# Fitting a helical minibinder to an Hpt domain

The site on this Hpt domain-containing protein from Kiloniella poses a problem of mixed chemistry. Its helices present methionines and other greasy side chains alongside acidic residues and small hydroxyl groups. A binder has to cover the oily parts while accommodating polar groups that would otherwise be in water.

We start from a 69-residue helical minibinder. All structures and binding effects here are computed, not measured.

Target: MTNIPDETGMPIGSEEEYELMKSQIGDEVIVELIGMAPDTINTQIDKIKEGLSSGDSDLIYQAAHTIKGSASSMFALRLAENAKIMESHSKDLSAAGDYLPTLIQTTEETITWWNNKLSS

Starting binder: SLEELVRIHEGLIDAHNIMAQTRLDLLRQAGASKKEVKKGQDKYAKLGEKLEKSYQKAKDPLAAEEAAS

This is the structural model for those sequences.
Amino acid sequence: MTNIPDETGMPIGSEEEYELMKSQIGDEVIVELIGMAPDTINTQIDKIKEGLSSGDSDLIYQAAHTIKGSASSMFALRLAENAKIMESHSKDLSAAGDYLPTLIQTTEETITWWNNKLSS
Amino acid sequence: SLEELVRIHEGLIDAHNIMAQTRLDLLRQAGASKKEVKKGQDKYAKLGEKLEKSYQKAKDPLAAEEAAS
Repeated sequence: MTNIPDETGMPIGSEEEYELMKSQIGDEVIVELIGMAPDTINTQIDKIKEGLSSGDSDLIYQAAHTIKGSASSMFALRLAENAKIMESHSKDLSAAGDYLPTLIQTTEETITWWNNKLSS
Repeated sequence: SLEELVRIHEGLIDAHNIMAQTRLDLLRQAGASKKEVKKGQDKYAKLGEKLEKSYQKAKDPLAAEEAAS
């Protein structure tokens, strides 16, 4: 476990919201939705890397915005807050580049959290 | 917490739309055939329908409870 400060104060995900929705839509539907989330988030991370490499602030903004909305709706509270921070840095390539390792670390932890729901 | 349940459904529907759009874009970027893209479109449409049915069920009880209040 890394010693990265939790600037957001958010847990990785909302167990309460996850369990509520699992009970409402059923295991099969929630499993399919969660299965889509990692590929979607990793794709947006790749777009942020692309934006940093090419100097494309709008690409960084749009990708971070997508992560924020998707993570929030898929119960990933910390990733949603990290993505909001990246979104706010989108016009400052140095700040966005400095924040990318934090965003990637939370993404990896979030995907692990999601995958644990699938194996339960 | 019926109001919370309705809001969570709305978020999931929005997320599903974003994730489906992203996945189809990935398929096209990878050179997927028209048949593969269509199969993906149909799969995500069916998933979206399941979410919408659940959403309508959640909204109906909430609307009835609010009217009774």

Each variant is compared with the template, the best design so far. Mutations are always in the binder.

## A15->R

What does arginine do in place of A15, a first-helix residue resting against target M74?

Prediction: Affinity falls sharply. R15 lies against target G69, S70 and S73 instead of M74. The long, charged side chain probably fits poorly in a spot suited to a methyl group, and it finds no acidic partner.

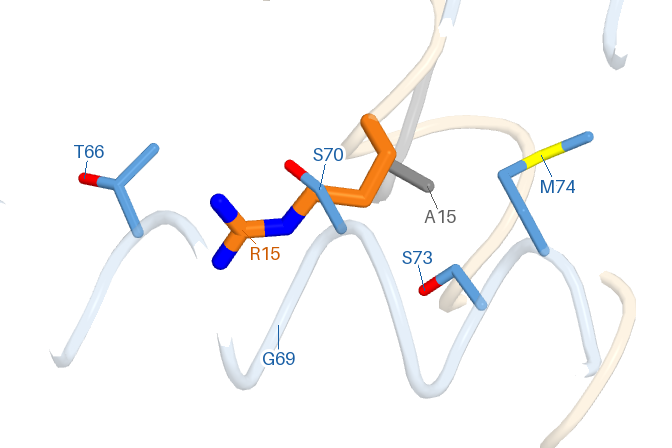
A15->R near target T66, G69, S70, S73 and M74, with the old side chain gray, the new one orange and target residues blue. Only one of the repeated predictions is pictured each time, with dashes for its possible hydrogen bonds; the description keeps to bonds found in a majority of the models.

## A15->K

How does lysine fare in the same position, replacing alanine's contact with target M74?

Prediction: The variant is expected to bind more weakly, though the loss is smaller than with arginine. K15 also shifts to target G69, S70 and S73. Both results suggest that this spot disfavors long, positive side chains, so A15 stays.

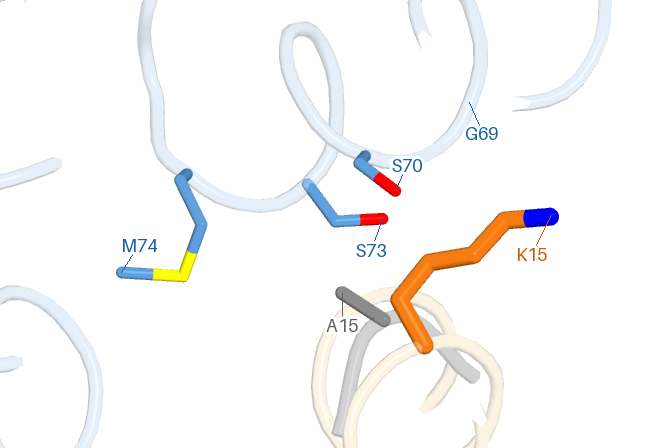
A15->K with target G69, S70, S73 and M74.

## H16->F

Binder H16, in the first helix, touches target L33. What happens when its polar ring becomes phenylalanine?

Prediction: Affinity increases, and H16->F enters the template. F16 keeps L33 and reaches target M36, a plausible gain for a nonpolar ring between greasy neighbors. Elsewhere, binder H9 picks up target Q24, while binder L12 and A15 lose target F75 and M74 respectively, so the effect may extend beyond the ring.

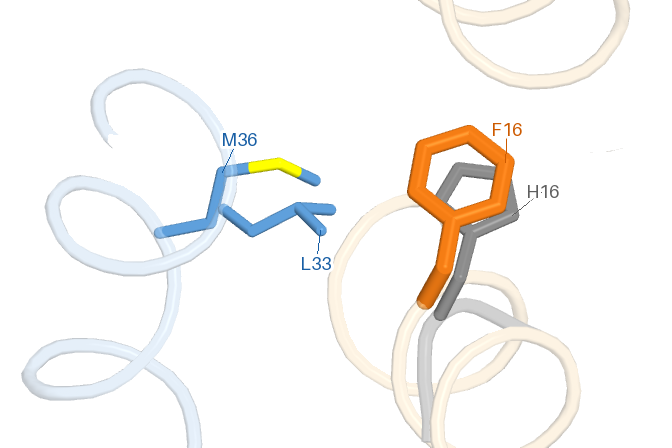
H16->F with target L33 and M36.

## R23->G

Binder R23 forms a salt bridge with target D39, hydrogen-bonds to the backbone of G35 and leans on M36. What follows when glycine removes that side chain?

Prediction: Affinity is essentially unchanged. G23 makes no lasting contact, and binder K50 loses a salt bridge to target E28 as well. The contacts do not explain this tolerance, although exposed polar pairs often add little because water competes for them. The template keeps R23.

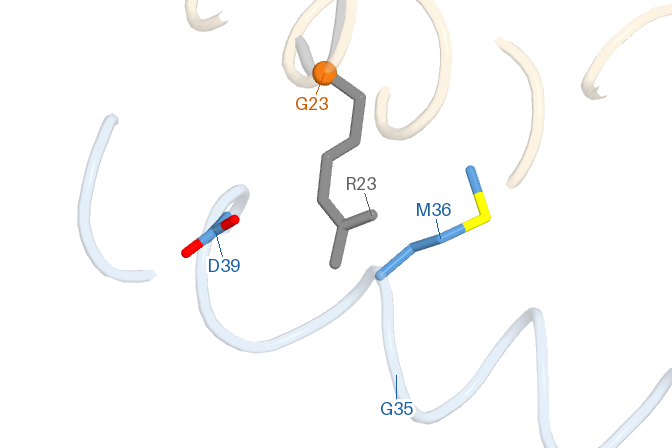
R23->G with target G35, M36 and D39.

## M19->I

Binder M19 nestles among target L33, M36, A37, T40 and M74. Can isoleucine, also hydrophobic, do the same job?

Prediction: Affinity drops steeply. I19 keeps the other partners but loses L33. Binder F16 also loses target M36, and R23 loses its hydrogen bond to target G35, although A15 regains target M74. Isoleucine is shorter and branches near the backbone, so it probably cannot follow the contour that flexible methionine fills.

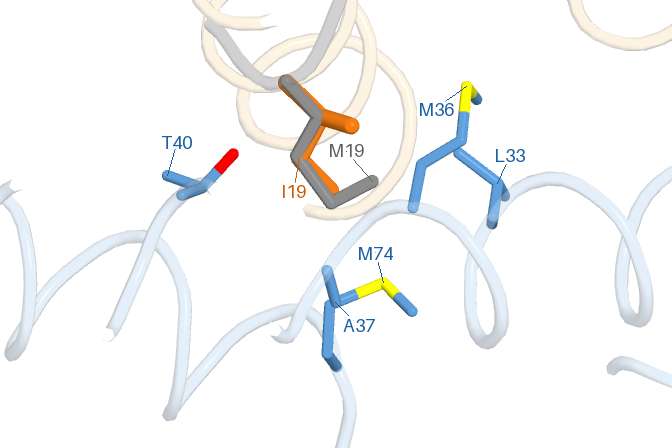
M19->I with target L33, M36, A37, T40 and M74.

## S54->A

In the binder's second helix, S54 hydrogen-bonds to the backbone of target Q24. What is the effect of removing its hydroxyl?

Prediction: The variant is computed to bind more tightly, and it becomes the template. A54 only grazes target Q24 and I25. Binder H9 gains a hydrogen bond to Q24, while K50 loses its salt bridge to target E28. The new bond may contribute, as may alanine's stronger preference for helices.

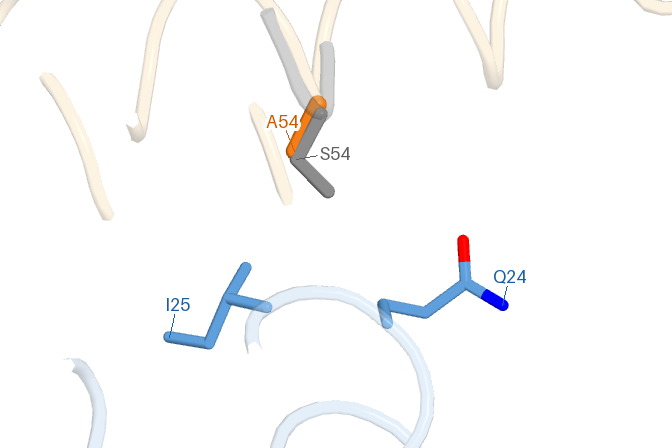
S54->A with target Q24 and I25.

## I18->V

Binder I18 reaches from the first helix to target T66. Does shortening it by a carbon matter?

Prediction: Affinity holds about level. V18 merely brushes target T40, T66 and S70, which suggests that close packing on T66 contributes little. I18 is retained.

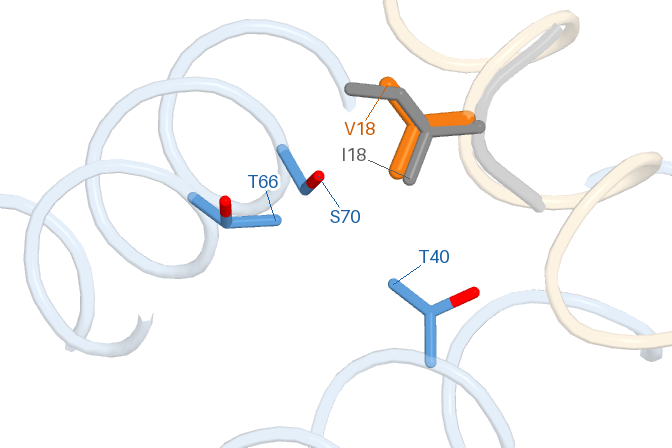
I18->V with target T40, T66 and S70.

## E66->R

Binder E66 sits in the third helix, with no persistent target contact. What does reversing its charge do?

Prediction: There is no appreciable change in affinity. R66 also stays clear of the target, probably too far away for its charge to matter. The template keeps E66.

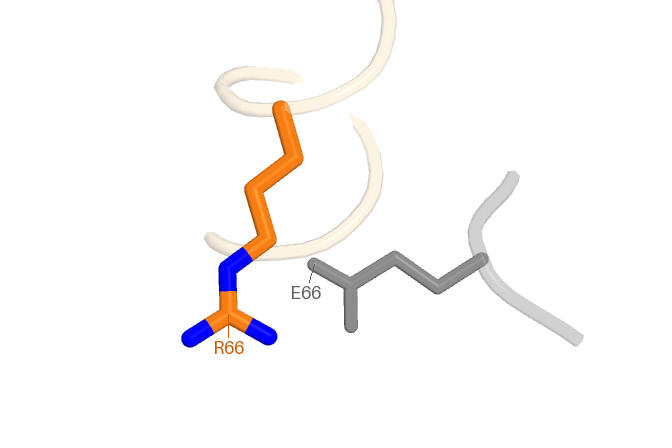
E66->R, with the old binder laid onto the new pose and no target residue close enough to draw.

## I8->V

Early in the first helix, binder I8 lies against target E17 and M21. How does the smaller valine compare?

Prediction: The two are expected to bind about equally well. V8 keeps M21 and loses E17, so a nonpolar contact with that glutamate seems to be worth little. The mutation is not carried forward.

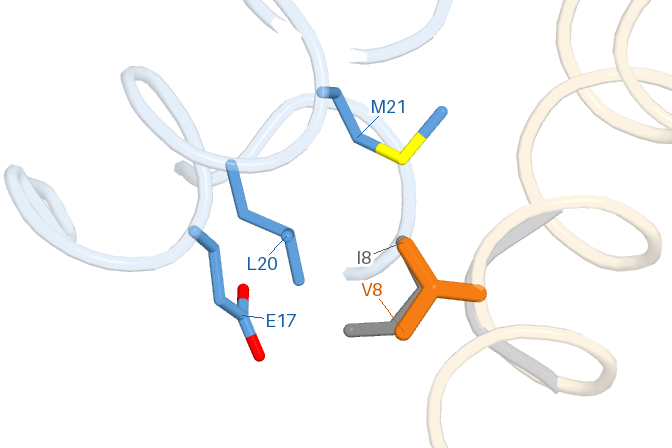
I8->V with target E17, L20 and M21.

## K50->E

Binder K50, in the second helix, rests on target V29 near the acidic E28. What happens if it too becomes an acid?

Prediction: Affinity stays much the same. E50 makes only glancing contact with V29. The side chain may be exposed enough to keep its charge in water, away from E28. K50 stays.

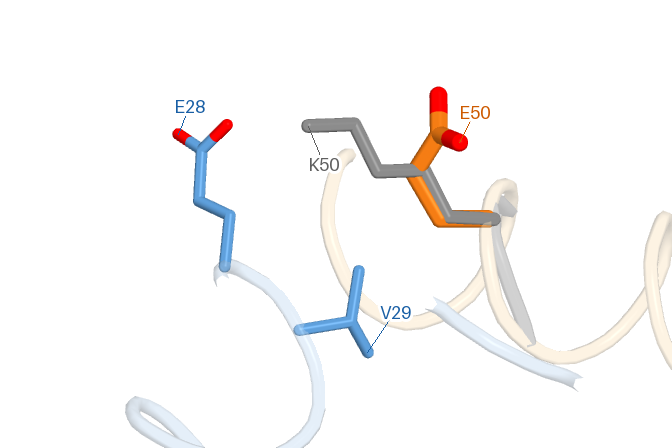
K50->E with target E28 and V29.

## L12->A and L47->A

In the current template, binder L12 touches target L33, while L47 in the second helix covers target V29 and E32. What if both become alanine?

Prediction: Affinity decreases greatly. A12 contacts target M21 instead of L33, and A47 scarcely reaches its old partners. Binder I18 loses target T66, though K50 regains the salt bridge to E28. Lost hydrophobic packing is the likely cause, but the cost cannot be divided between the mutations.

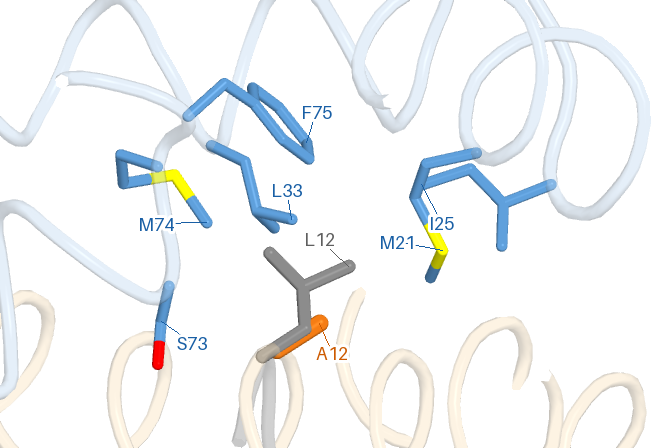
L12->A, one of the paired mutations, with target M21, I25, L33, S73, M74 and F75.

## L47->W

With only L47 changed, how does tryptophan handle the leucine's place against target V29 and E32?

Prediction: The variant is modelled as binding more weakly. W47 keeps both partners and adds target E28, while binder L12 gains target M21 and T22 hydrogen-bonds to target T40. These extra contacts do not account for the decline. Perhaps the bulky ring sits awkwardly between the glutamates, hindering their access to water.

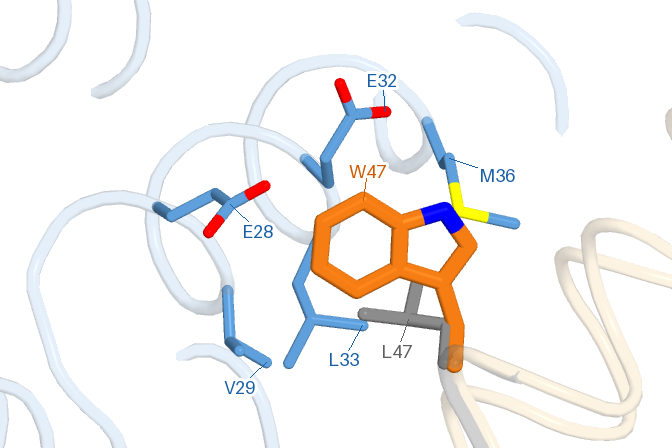
L47->W with target E28, V29, E32, L33 and M36.

## L12->K and K50->D

Binder L12 meets target L33, and K50 meets target V29. What comes of putting lysine at the first position and aspartate at the second?

Prediction: Affinity falls a long way. K12 moves to target M21 and S73, hydrogen-bonding to the S73 backbone, and D50 hardly touches V29. Binder L5 loses target L20 and Q24, and I8 loses M21. Since glutamate is tolerated at binder position 50, a charge in L12's greasy surroundings is the likelier cause, although neither mutation is tested alone.

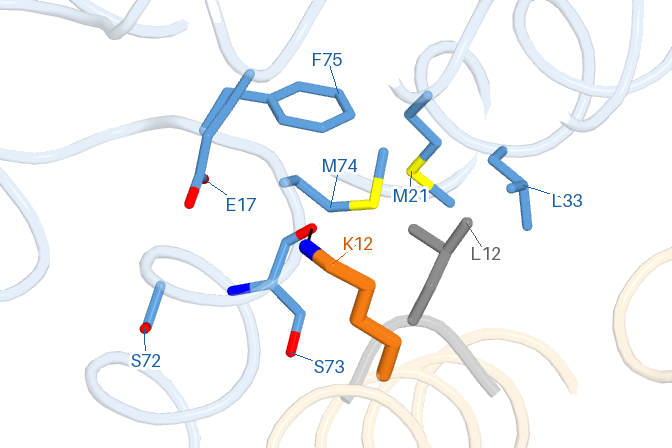
L12->K, one of the paired mutations, with target E17, M21, L33, S72, S73, M74 and F75.

## F16->H

Binder F16 spans target L33 and M36. What does restoring histidine do now that the template carries A54?

Prediction: Affinity barely moves. H16 touches only L33, but binder A15 regains target M74 and L47 gains L33, which may compensate. Phenylalanine's earlier advantage therefore seems to depend on the surrounding design. F16 remains in the template.

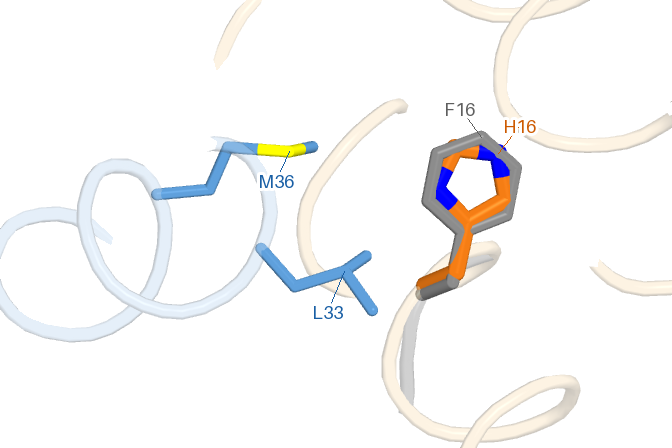
F16->H with target L33 and M36.

## T22->Y and L47->Y

Binder T22, in the first helix, sits against target T40 and T43, and L47 against target V29 and E32. How does the interface take a tyrosine at each?

Prediction: Binding is expected to be much weaker. Y22 keeps its partners and hydrogen-bonds to T43, while Y47 adds target E28. Among other shifts, binder I18 loses target T66, and R23 and L26 no longer rest on target D39. The rings may prevent the helices from seating closely, and either could be responsible.

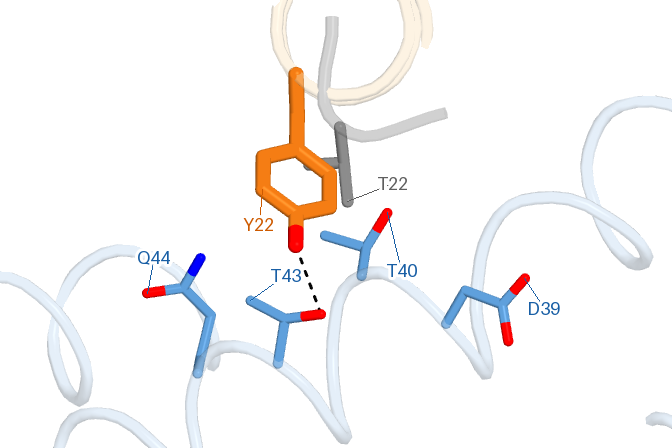
T22->Y, one of the paired mutations, with target D39, T40, T43 and Q44.

## T22->L

What if T22 alone changes, presenting leucine to target T40 and T43?

Prediction: Affinity decreases sharply. L22 still touches both threonines, but binder I18 loses target T66, M19 loses target L33, and R23 loses its hydrogen bond to target G35. As may also happen with tyrosine, the larger side chain seems to nudge the first helix out of position. T22 stays.

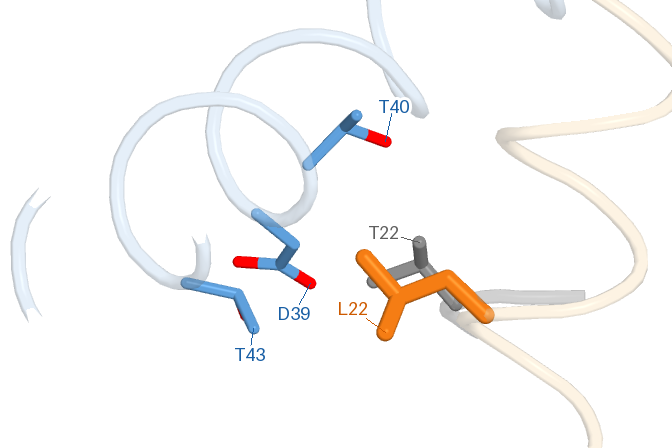
T22->L with target D39, T40 and T43.

## I8->R and A58->V

Binder I8 touches target E17 and M21, while A58 in the second helix just grazes target Q24. What do arginine and valine do in their respective places?

Prediction: Affinity rises, and both mutations join the template. R8 keeps both partners and forms a salt bridge with E17. V58 still only skims Q24, while binder L12 and A54 gain packing against target I25. Arginine plausibly suits its spot by laying its carbon chain on M21 and offering its charge to E17, but the gain belongs to the pair.

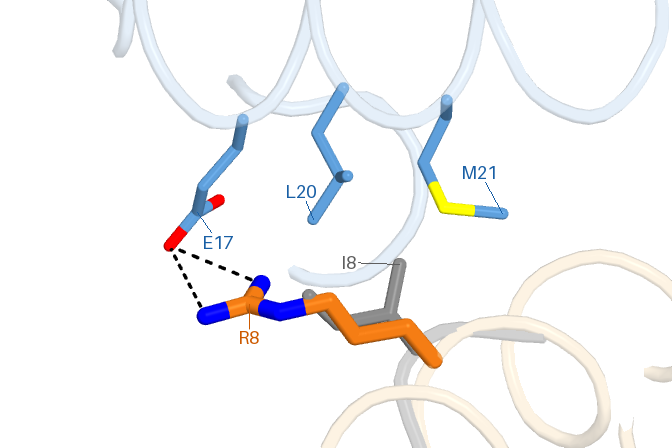
I8->R, one of the paired mutations, with target E17, L20 and M21.

## The resulting design

The best design overall carries I8->R, H16->F, S54->A and A58->V. It is predicted to bind far more tightly than the starting binder, and its interface is modelled with confidence.

Final binder: SLEELVRRHEGLIDAFNIMAQTRLDLLRQAGASKKEVKKGQDKYAKLGEKLEKAYQKVKDPLAAEEAAS

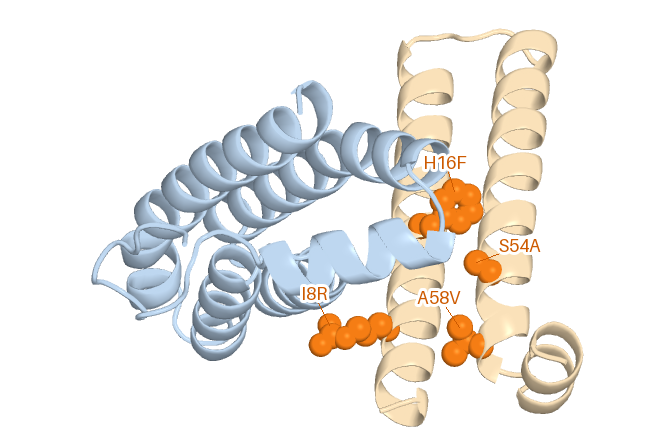
The final complex, with the target pale blue, the binder pale orange and side chains that differ from the start as orange spheres.

## What this target wants

The predictions favor a closely fitted hydrophobic center. Binder M19 supplies a flexible chain among target L33, M36, A37, T40 and M74. Leucines at binder positions 12 and 47 cover target I25, L33 and V29, though the evidence for L12 comes only from paired mutations. Phenylalanine suits binder position 16, but its edge over histidine depends on context.

Beside that center, the predictions favor small side chains on the binder: alanine at 15 and 54, and threonine at 22. Arginine at 8, facing target E17, is favored in combination with valine at 58. Binder positions 18, 23, 50 and 66 tolerate the single changes tried, even the loss of a salt bridge.

The changes to avoid are long positive side chains at 15, isoleucine at 19, extra bulk at 22, large rings at 47, and probably shrinking or charging L12. In these models, extra contacts do not make up for a side chain whose shape or polarity is ill suited to its place.